Scientist: The target is bacterial integration host factor subunit alpha: MTLTKAELADILVDKVSNVTKNDAKEIVELFFEEIRSTLASGEEIKISGFGNFQLRDKPQRPGRNPKTGEEVPITARRVVTFHASQKLKSMVEHYYDKQR

The starting nanobody, numbered sequentially along its chain, is: QVQLVESGGGLVRTGGSLRLSCAASGSVNIHSIFKWYRQAPGLQREWIATIFYGGLIIYASSVEGRFTGSRENEETVYLYLNNLEPEDTAVYYCEVLLPREGKSYWGQGTQVTVSS

This is the structural model for those sequences.
């Protein structure tokens, strides 16, 4: 099963008192919108116990069309990478071990 | 209409700790998003943390591990400043964003001064 924003909203309703489903949906959307806008502004994000989102600027560099062999430059770009915290890595490994 | 009051700033030695608080009065609710910022003299305002209802918090990478946010209720958030250095000297600001109104409100700031 793949966790969705709708399912996160269900979890919030279950875990946080006095939160309706509609409130939970809005909170989830605002959370991810804040993450998107923060990263888009050039700020890196750390979420304690979860991981961090880092920004890396990749310069233009040589590339090649695989069909023709002709040089086609790879354009400069900014990418987002995610690095799991040690807590997250340990939890994932525990679940894997438990399932064996 | 919302008014915000930051408090808890002051003078502290290097390595010290402070707890800042931000109290909102007026129409805030569970949709309200609190943010902490700081601004040192001559520098641009720096985002520190965003605090959602229920204790969901995101931090700027520059302060993660030393600063911890929390939310007591719909109206009050804290920022715990640990292992302070002279570079942390700034006015610390609280903002509350009201998404349904499309507006945000700011407090007056609280001065934090870290001496060597």
């Amino acid at each position: 099963m793949t966790l969705t924003k709708a399912e996160l909203a269900d979890i919030l309703v279950d875990k946080v008192s006095n939160v309706t489903k509609n409130d939970a949906k809005e909170i989830v959307e605002l959370f991810f919108e804040e993450i998107r806008s923060t990263l888009a502004s050039g700020e890196e994000i750390k979420i304690s116990g979860f991981g961090n989102f880092q920004l890396r600027d990749k310069p233009q560099r040589p590339g090649r069309n695989p069909k023709t062999g002709e040089e086609v430059p790879i354009t400069a770009r900014r990418v987002v990478t995610f690095h799991a915290s040690q807590k997250l890595k340990s939890m994932v490994e525990h679940y894997y071990d438990k399932q064996r | 209409q919302v008014q915000l009051v930051e408090s808890g700033g002051g003078l502290v030695r290097t390595g010290g700790s402070l707890r800042l608080s931000c109290a909102a009065s007026g129409s805030v609710n569970i949709h309200s998003i609190f943010k902490w910022y700081r601004q040192a003299p001559g520098l641009q305002r720096e985002w520190i943390a965003t605090i959602f209802y229920g204790g969901l918090i995101i931090y700027a990478s520059s302060v993660e591990g030393r600063f911890t946010g929390s939310r007591e209720n719909e109206e009050t958030v804290y920022l715990y400043l640990n292992n302070l250095e002279p570079e942390d000297t700034a006015v610390y600001y609280c903002e509350v964003l009201l998404p349904r109104e499309g507006k945000s409100y700011w407090g007056q700031g609280t001065q934090v001064t870290v001496s060597s």

Colleague: Every structure here, and every gain, loss or lack of effect, is computed rather than measured.

Scientist: T50L, in the binder's CDR2: keep or toss, binding-wise?

Colleague: Toss; predicted binding worsens. Leucine replaces a small hydroxyl-bearing side chain with a larger, greasy one. Neither this design nor the starting nanobody has a reliable placement on the target, so no particular contact can be blamed.

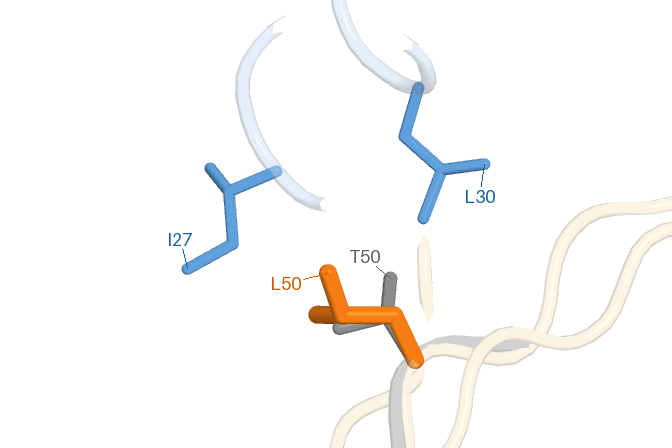
T50L near target Ile27 and Leu30, with the old binder laid onto the new pose, the old side chain gray, the new one orange and target residues blue. Dashes in these pictures mark polar contacts in a single prediction; the discussion ignores those that don't recur across predictions.

Scientist: Is R100M, in CDR3, tolerated without loss of affinity?

Colleague: No, affinity is predicted to drop. Methionine keeps a long, flexible side chain but gives up arginine's positive charge. The charge may matter, though both poses are too uncertain to name a partner for it.

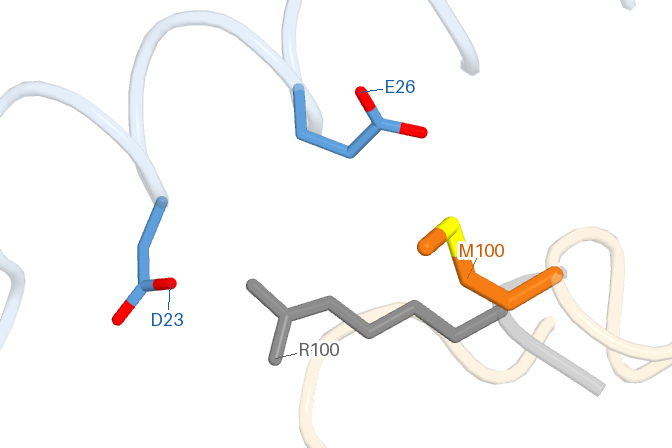
R100M with target Asp23 and Glu26.

Scientist: Is binding better after Y53D, or not?

Colleague: Not. It's predicted to be worse. This CDR2 swap trades a broad aromatic ring for a short acid, which offers less packing surface and is costly to bury. Without a dependable pose, that is only general chemistry.

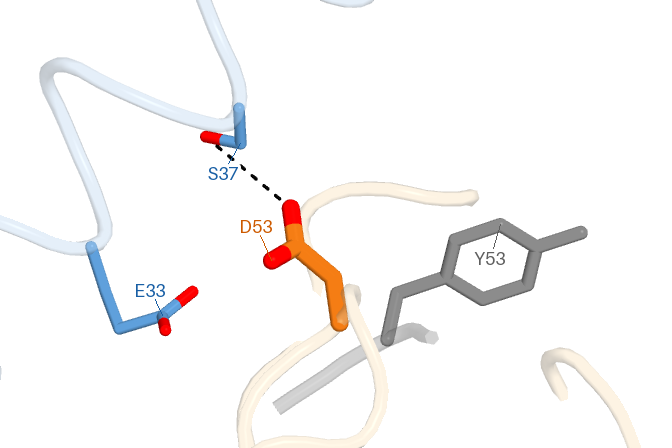
Y53D with target Glu33 and Ser37, the old binder overlaid on the new pose.

Scientist: Gain, loss or no change from K35V, in CDR1?

Colleague: A predicted loss. Valine has neither the reach nor the positive charge of binder Lys35. Either could be important, but it is unclear where these two binders sit on the target.

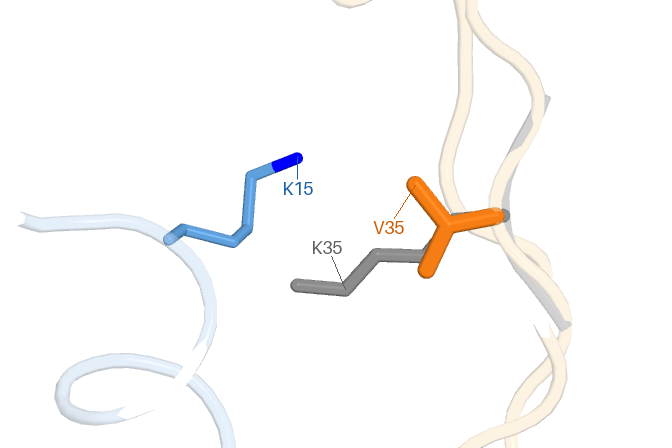
K35V with target Lys15, the old binder overlaid on the new pose.

Scientist: Y53R: keep or toss?

Colleague: Toss; computed binding weakens, again with no trustworthy contacts. Both an acid and a base now fare worse than binder Tyr53, which suggests that the position prefers an uncharged or aromatic side chain.

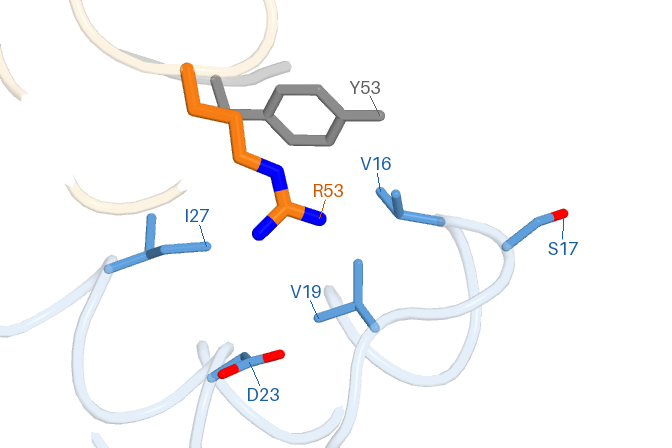
Y53R with target Val16, Ser17, Val19, Asp23 and Ile27.

Scientist: Does CDR2 tolerate I58D without losing affinity?

Colleague: No, modelled affinity falls. A branched hydrocarbon gives way to a carboxylate that prefers water. Losing hydrophobic surface is a plausible cause, although the binding geometry is unresolved.

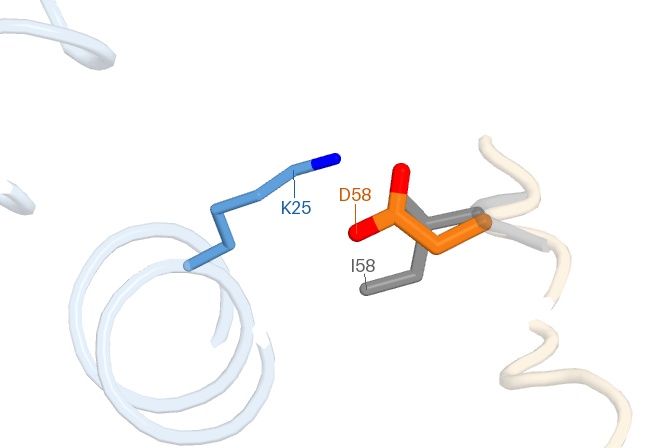
I58D with target Lys25, the old binder overlaid on the new pose.

Scientist: Is binding better after F52Y, in the same loop?

Colleague: No, it's expected to be worse. The swap only adds a hydroxyl to the ring of binder Phe52. That group needs room and, if buried, a hydrogen-bond partner, but the poses are too doubtful to show whether it lacks either.

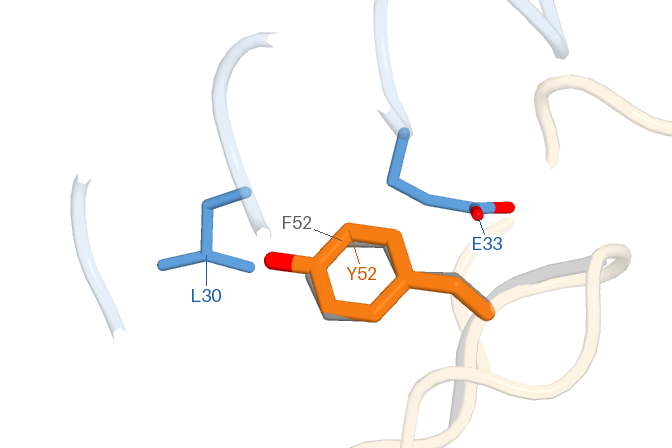
F52Y with target Leu30 and Glu33, the old binder overlaid on the new pose.

Scientist: Gain, loss or no change from T50Y?

Colleague: A loss in predicted binding. Tyrosine retains a hydroxyl, but carries it at the far end of a bulky ring. With no settled pose, I can only infer that having a hydroxyl is not enough to replace binder Thr50.

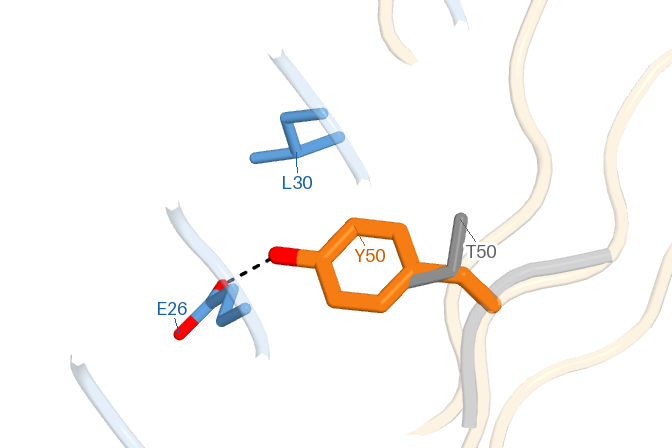
T50Y with target Glu26 and Leu30, the old binder overlaid on the new pose.

Scientist: And T50H, keep or toss?

Colleague: Toss; modelled binding worsens. Leucine, tyrosine and histidine differ in polarity, yet all are larger than threonine and lack its branch next to the backbone. Size or shape may be the constraint, though no reliable contacts confirm it.

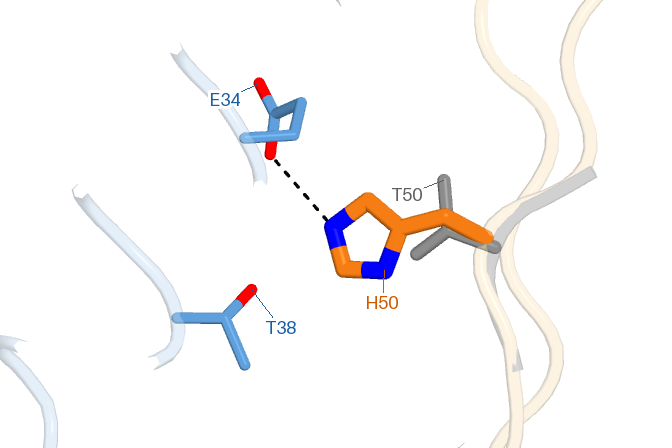
T50H with target Glu34 and Thr38.

Scientist: Is Y59M, in CDR2, tolerated?

Colleague: Yes, with predicted affinity about unchanged. The ring of binder Tyr59 seems dispensable here, although the placement remains uncertain. The swap brings no advantage, so the starting nanobody stays the running best.

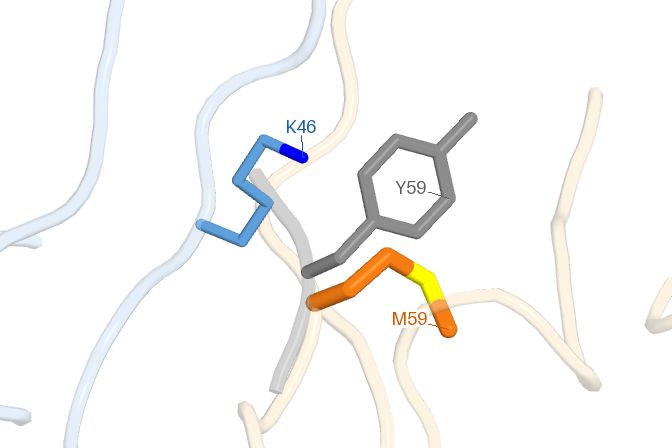
Y59M with target Lys46.

Scientist: Is binding better after I30P, or not?

Colleague: Not. The prediction is worse. Proline restricts the backbone and removes its amide hydrogen, so it might distort CDR1, besides taking away isoleucine's packing surface. There is no firm pose to distinguish those explanations.

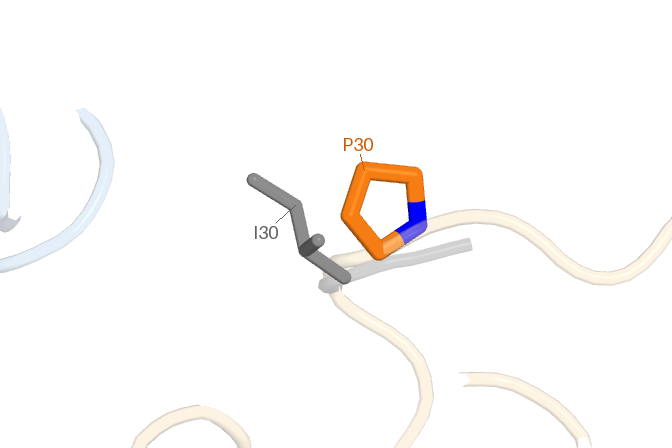
I30P, with the old binder overlaid on the new pose and no target residue close enough to draw.

Scientist: Gain, loss or no change from P99M?

Colleague: A computed loss. Here a proline leaves CDR3 and a flexible, uncharged chain takes its place. Neither binder is placed with confidence, so the contacts offer no explanation.

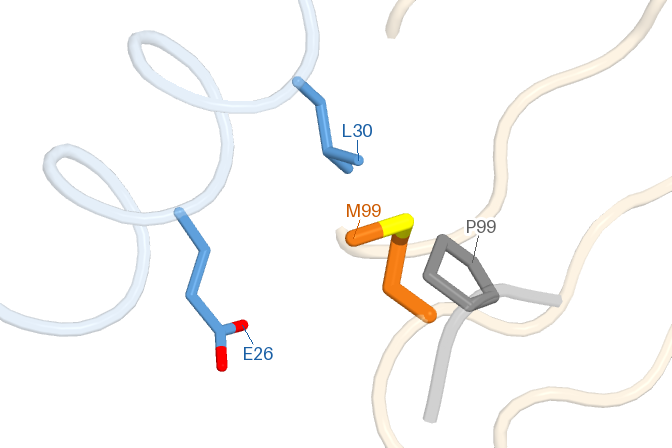
P99M with target Glu26 and Leu30.

Scientist: H31L, in CDR1: keep or toss?

Colleague: Keep; predicted binding improves, and this becomes the running best. With binder His31 there is no reliable pose, whereas Leu31 settles against target Glu26 and Leu30, about one helical turn apart. Leucine probably suits that spot because it can meet both the target's leucine and the hydrocarbon stem of the glutamate without burying polar atoms of its own.

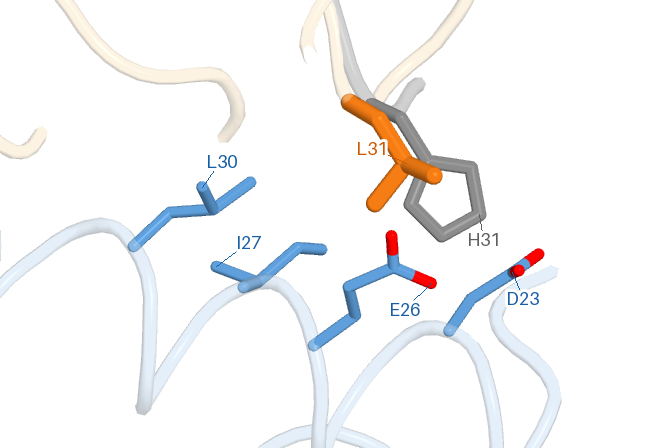
H31L with target Asp23, Glu26, Ile27 and Leu30.

Scientist: On top of that, is I58M tolerated without loss of affinity?

Colleague: Yes, and predicted affinity even improves. In CDR2, binder Ile58 touches only target Ile47. Met58 keeps that contact and also reaches target Phe31, Glu34 and Ile35 on the helix and Ile45 on the strand. Its longer, unbranched chain appears to fit the largely hydrophobic patch between them. Binder Ile30 loses its contact with target Ile27, but the balance is favorable, and the running best is now H31L+I58M.

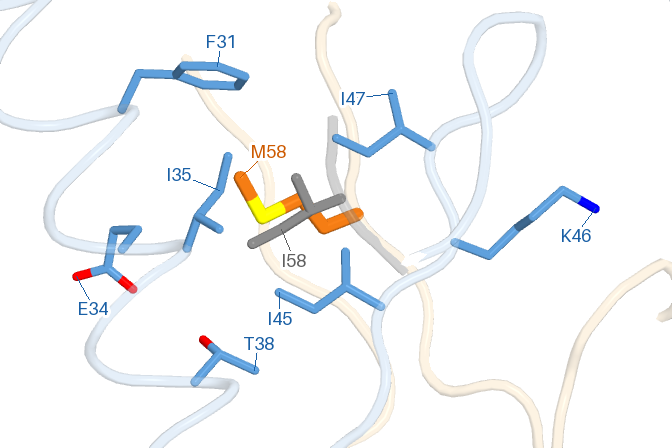
I58M with target Phe31, Glu34, Ile35, Thr38, Ile45, Lys46 and Ile47.

Scientist: Is binding better after K35G?

Colleague: No, it's predicted to be far worse. In the running best, binder Lys35 forms a salt bridge with target Glu34. Glycine removes the side chain, and the design no longer has a dependable pose. Extra backbone flexibility could contribute, but valine also does worse here, so the missing long, positive side chain is the simplest shared explanation.

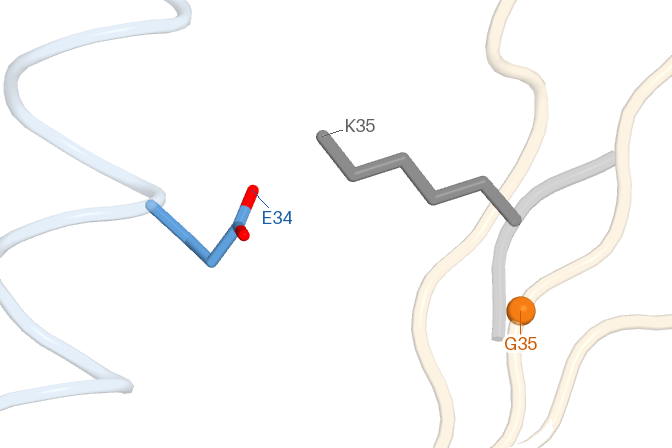
K35G with target Glu34.

Scientist: Gain, loss or no change from L31H, which restores the original residue?

Colleague: A loss in modelled binding. In the running best, binder Leu31 lies against target Glu26 and Ile27. Histidine touches target Asp23, Glu26 and Leu30, and makes a hydrogen bond to Glu26. That bond may not repay the cost of stripping water from the polar groups. Leucine is thus favored with either isoleucine or methionine at binder position 58, and it stays.

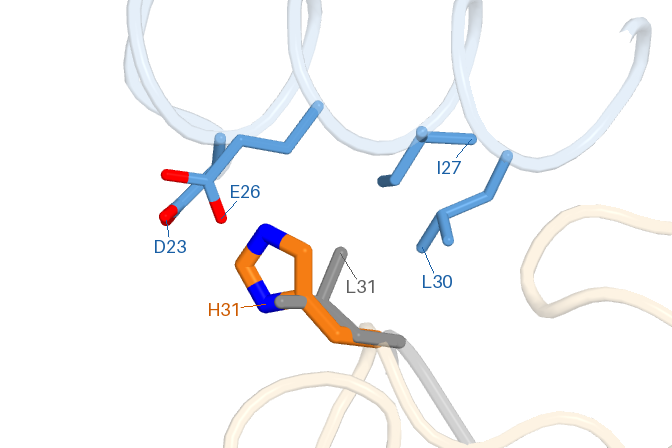
L31H with target Asp23, Glu26, Ile27 and Leu30.

Scientist: F52L: keep or toss?

Colleague: Keep; computed binding improves. Binder Phe52 contacts target Leu30, Phe31 and Glu34, and leucine retains just the two hydrophobic partners. Next door, binder Tyr53 gains contacts with target Val16 and Ile27, while binder Arg100 loses a salt bridge to target Asp23. A smaller nonpolar side chain may let CDR2 seat more closely, which would also fit the poorer result with tyrosine. The running best becomes H31L+F52L+I58M.

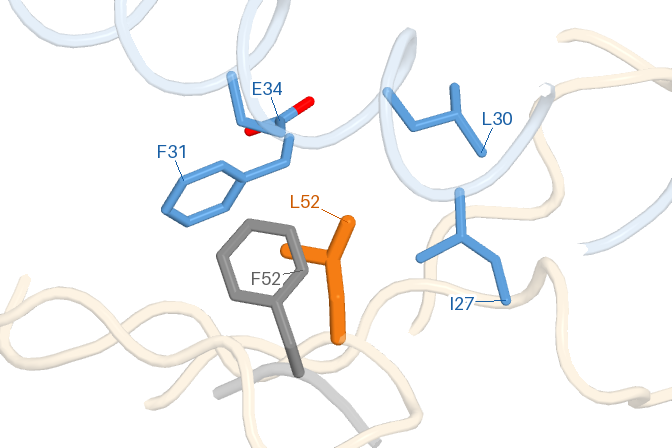
F52L with target Ile27, Leu30, Phe31 and Glu34.

Scientist: Is P99K tolerated without loss of affinity?

Colleague: Yes, with predicted affinity about the same. Like binder Pro99, the lysine rests on target Leu30, and it adds salt bridges to target Glu33 and Glu34. Binder Arg100 also gains one to target Glu33. The contacts alone don't explain the lack of improvement. Perhaps the new charge pairs only offset the loss of proline's rigidity, which would fit uncharged methionine doing worse in the starting nanobody. The swap is not carried forward.

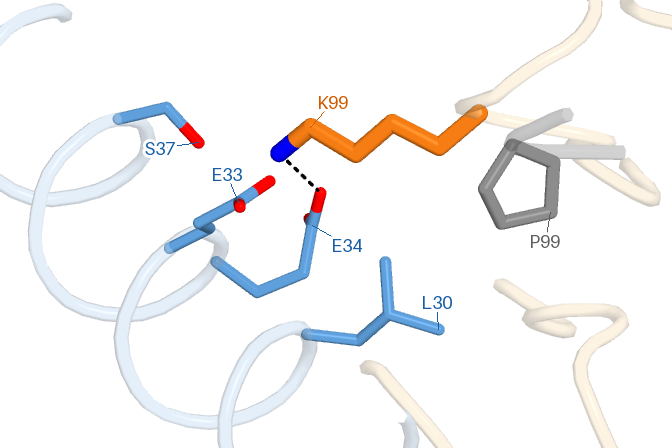
P99K with target Leu30, Glu33, Glu34 and Ser37.

Scientist: Which design is best overall?

Colleague: H31L+F52L+I58M, which is predicted to bind far better than the start, with moderate confidence in its interface. Its sequence is: QVQLVESGGGLVRTGGSLRLSCAASGSVNILSIFKWYRQAPGLQREWIATILYGGLIMYASSVEGRFTGSRENEETVYLYLNNLEPEDTAVYYCEVLLPREGKSYWGQGTQVTVSS

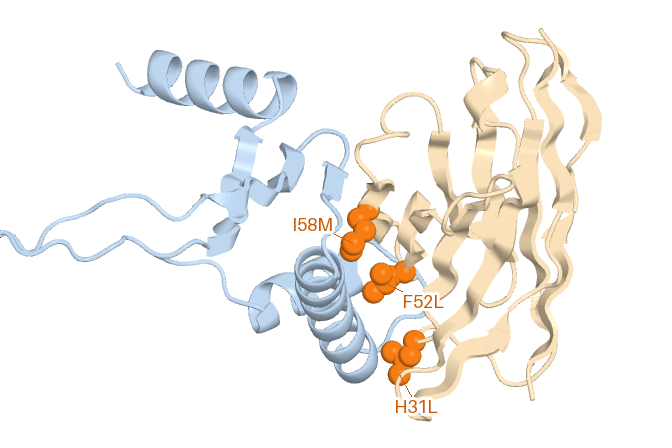
The whole final complex, with the target pale blue, the binder pale orange and the H31L+F52L+I58M side chains as orange spheres.

Scientist: So what does this target want from a binder?

Colleague: The predictions favor nonpolar side chains covering the target's helical face around Ile27, Leu30, Phe31 and Ile35 and extending to the strand at Ile45. The clearest support is for leucine at binder positions 31 and 52, both against target Leu30, and a flexible methionine at binder position 58, spanning helix and strand. Binder Tyr53 extends the cover to target Val16, Val19 and Ile27, and binder Pro99 adds to it at target Leu30. The binder's Ile33, Leu56 and framework Trp47 also make contact, though no swap tests them.

Around that patch, the predictions favor complementary charges, above all binder Lys35 against target Glu34. Binder Arg100 pairs with target Glu26, and the untested binder Glu64 with target Lys46. Binder Tyr59 holds that same lysine through a hydrogen bond between backbones, which may be why methionine is tolerated in its place.

On the binder, the predictions argue against removing the positive charge at 35 or 100, putting a charge at 53 or an acid at 58, enlarging Thr50, or using proline at 30, histidine at 31, tyrosine at 52 or methionine at 99. Many of those comparisons lack reliable poses, so their structural causes remain tentative. Extra hydrogen bonds or salt bridges do not by themselves improve predicted binding here; each gain comes from a swap to a hydrophobic side chain that appears to fit its spot better.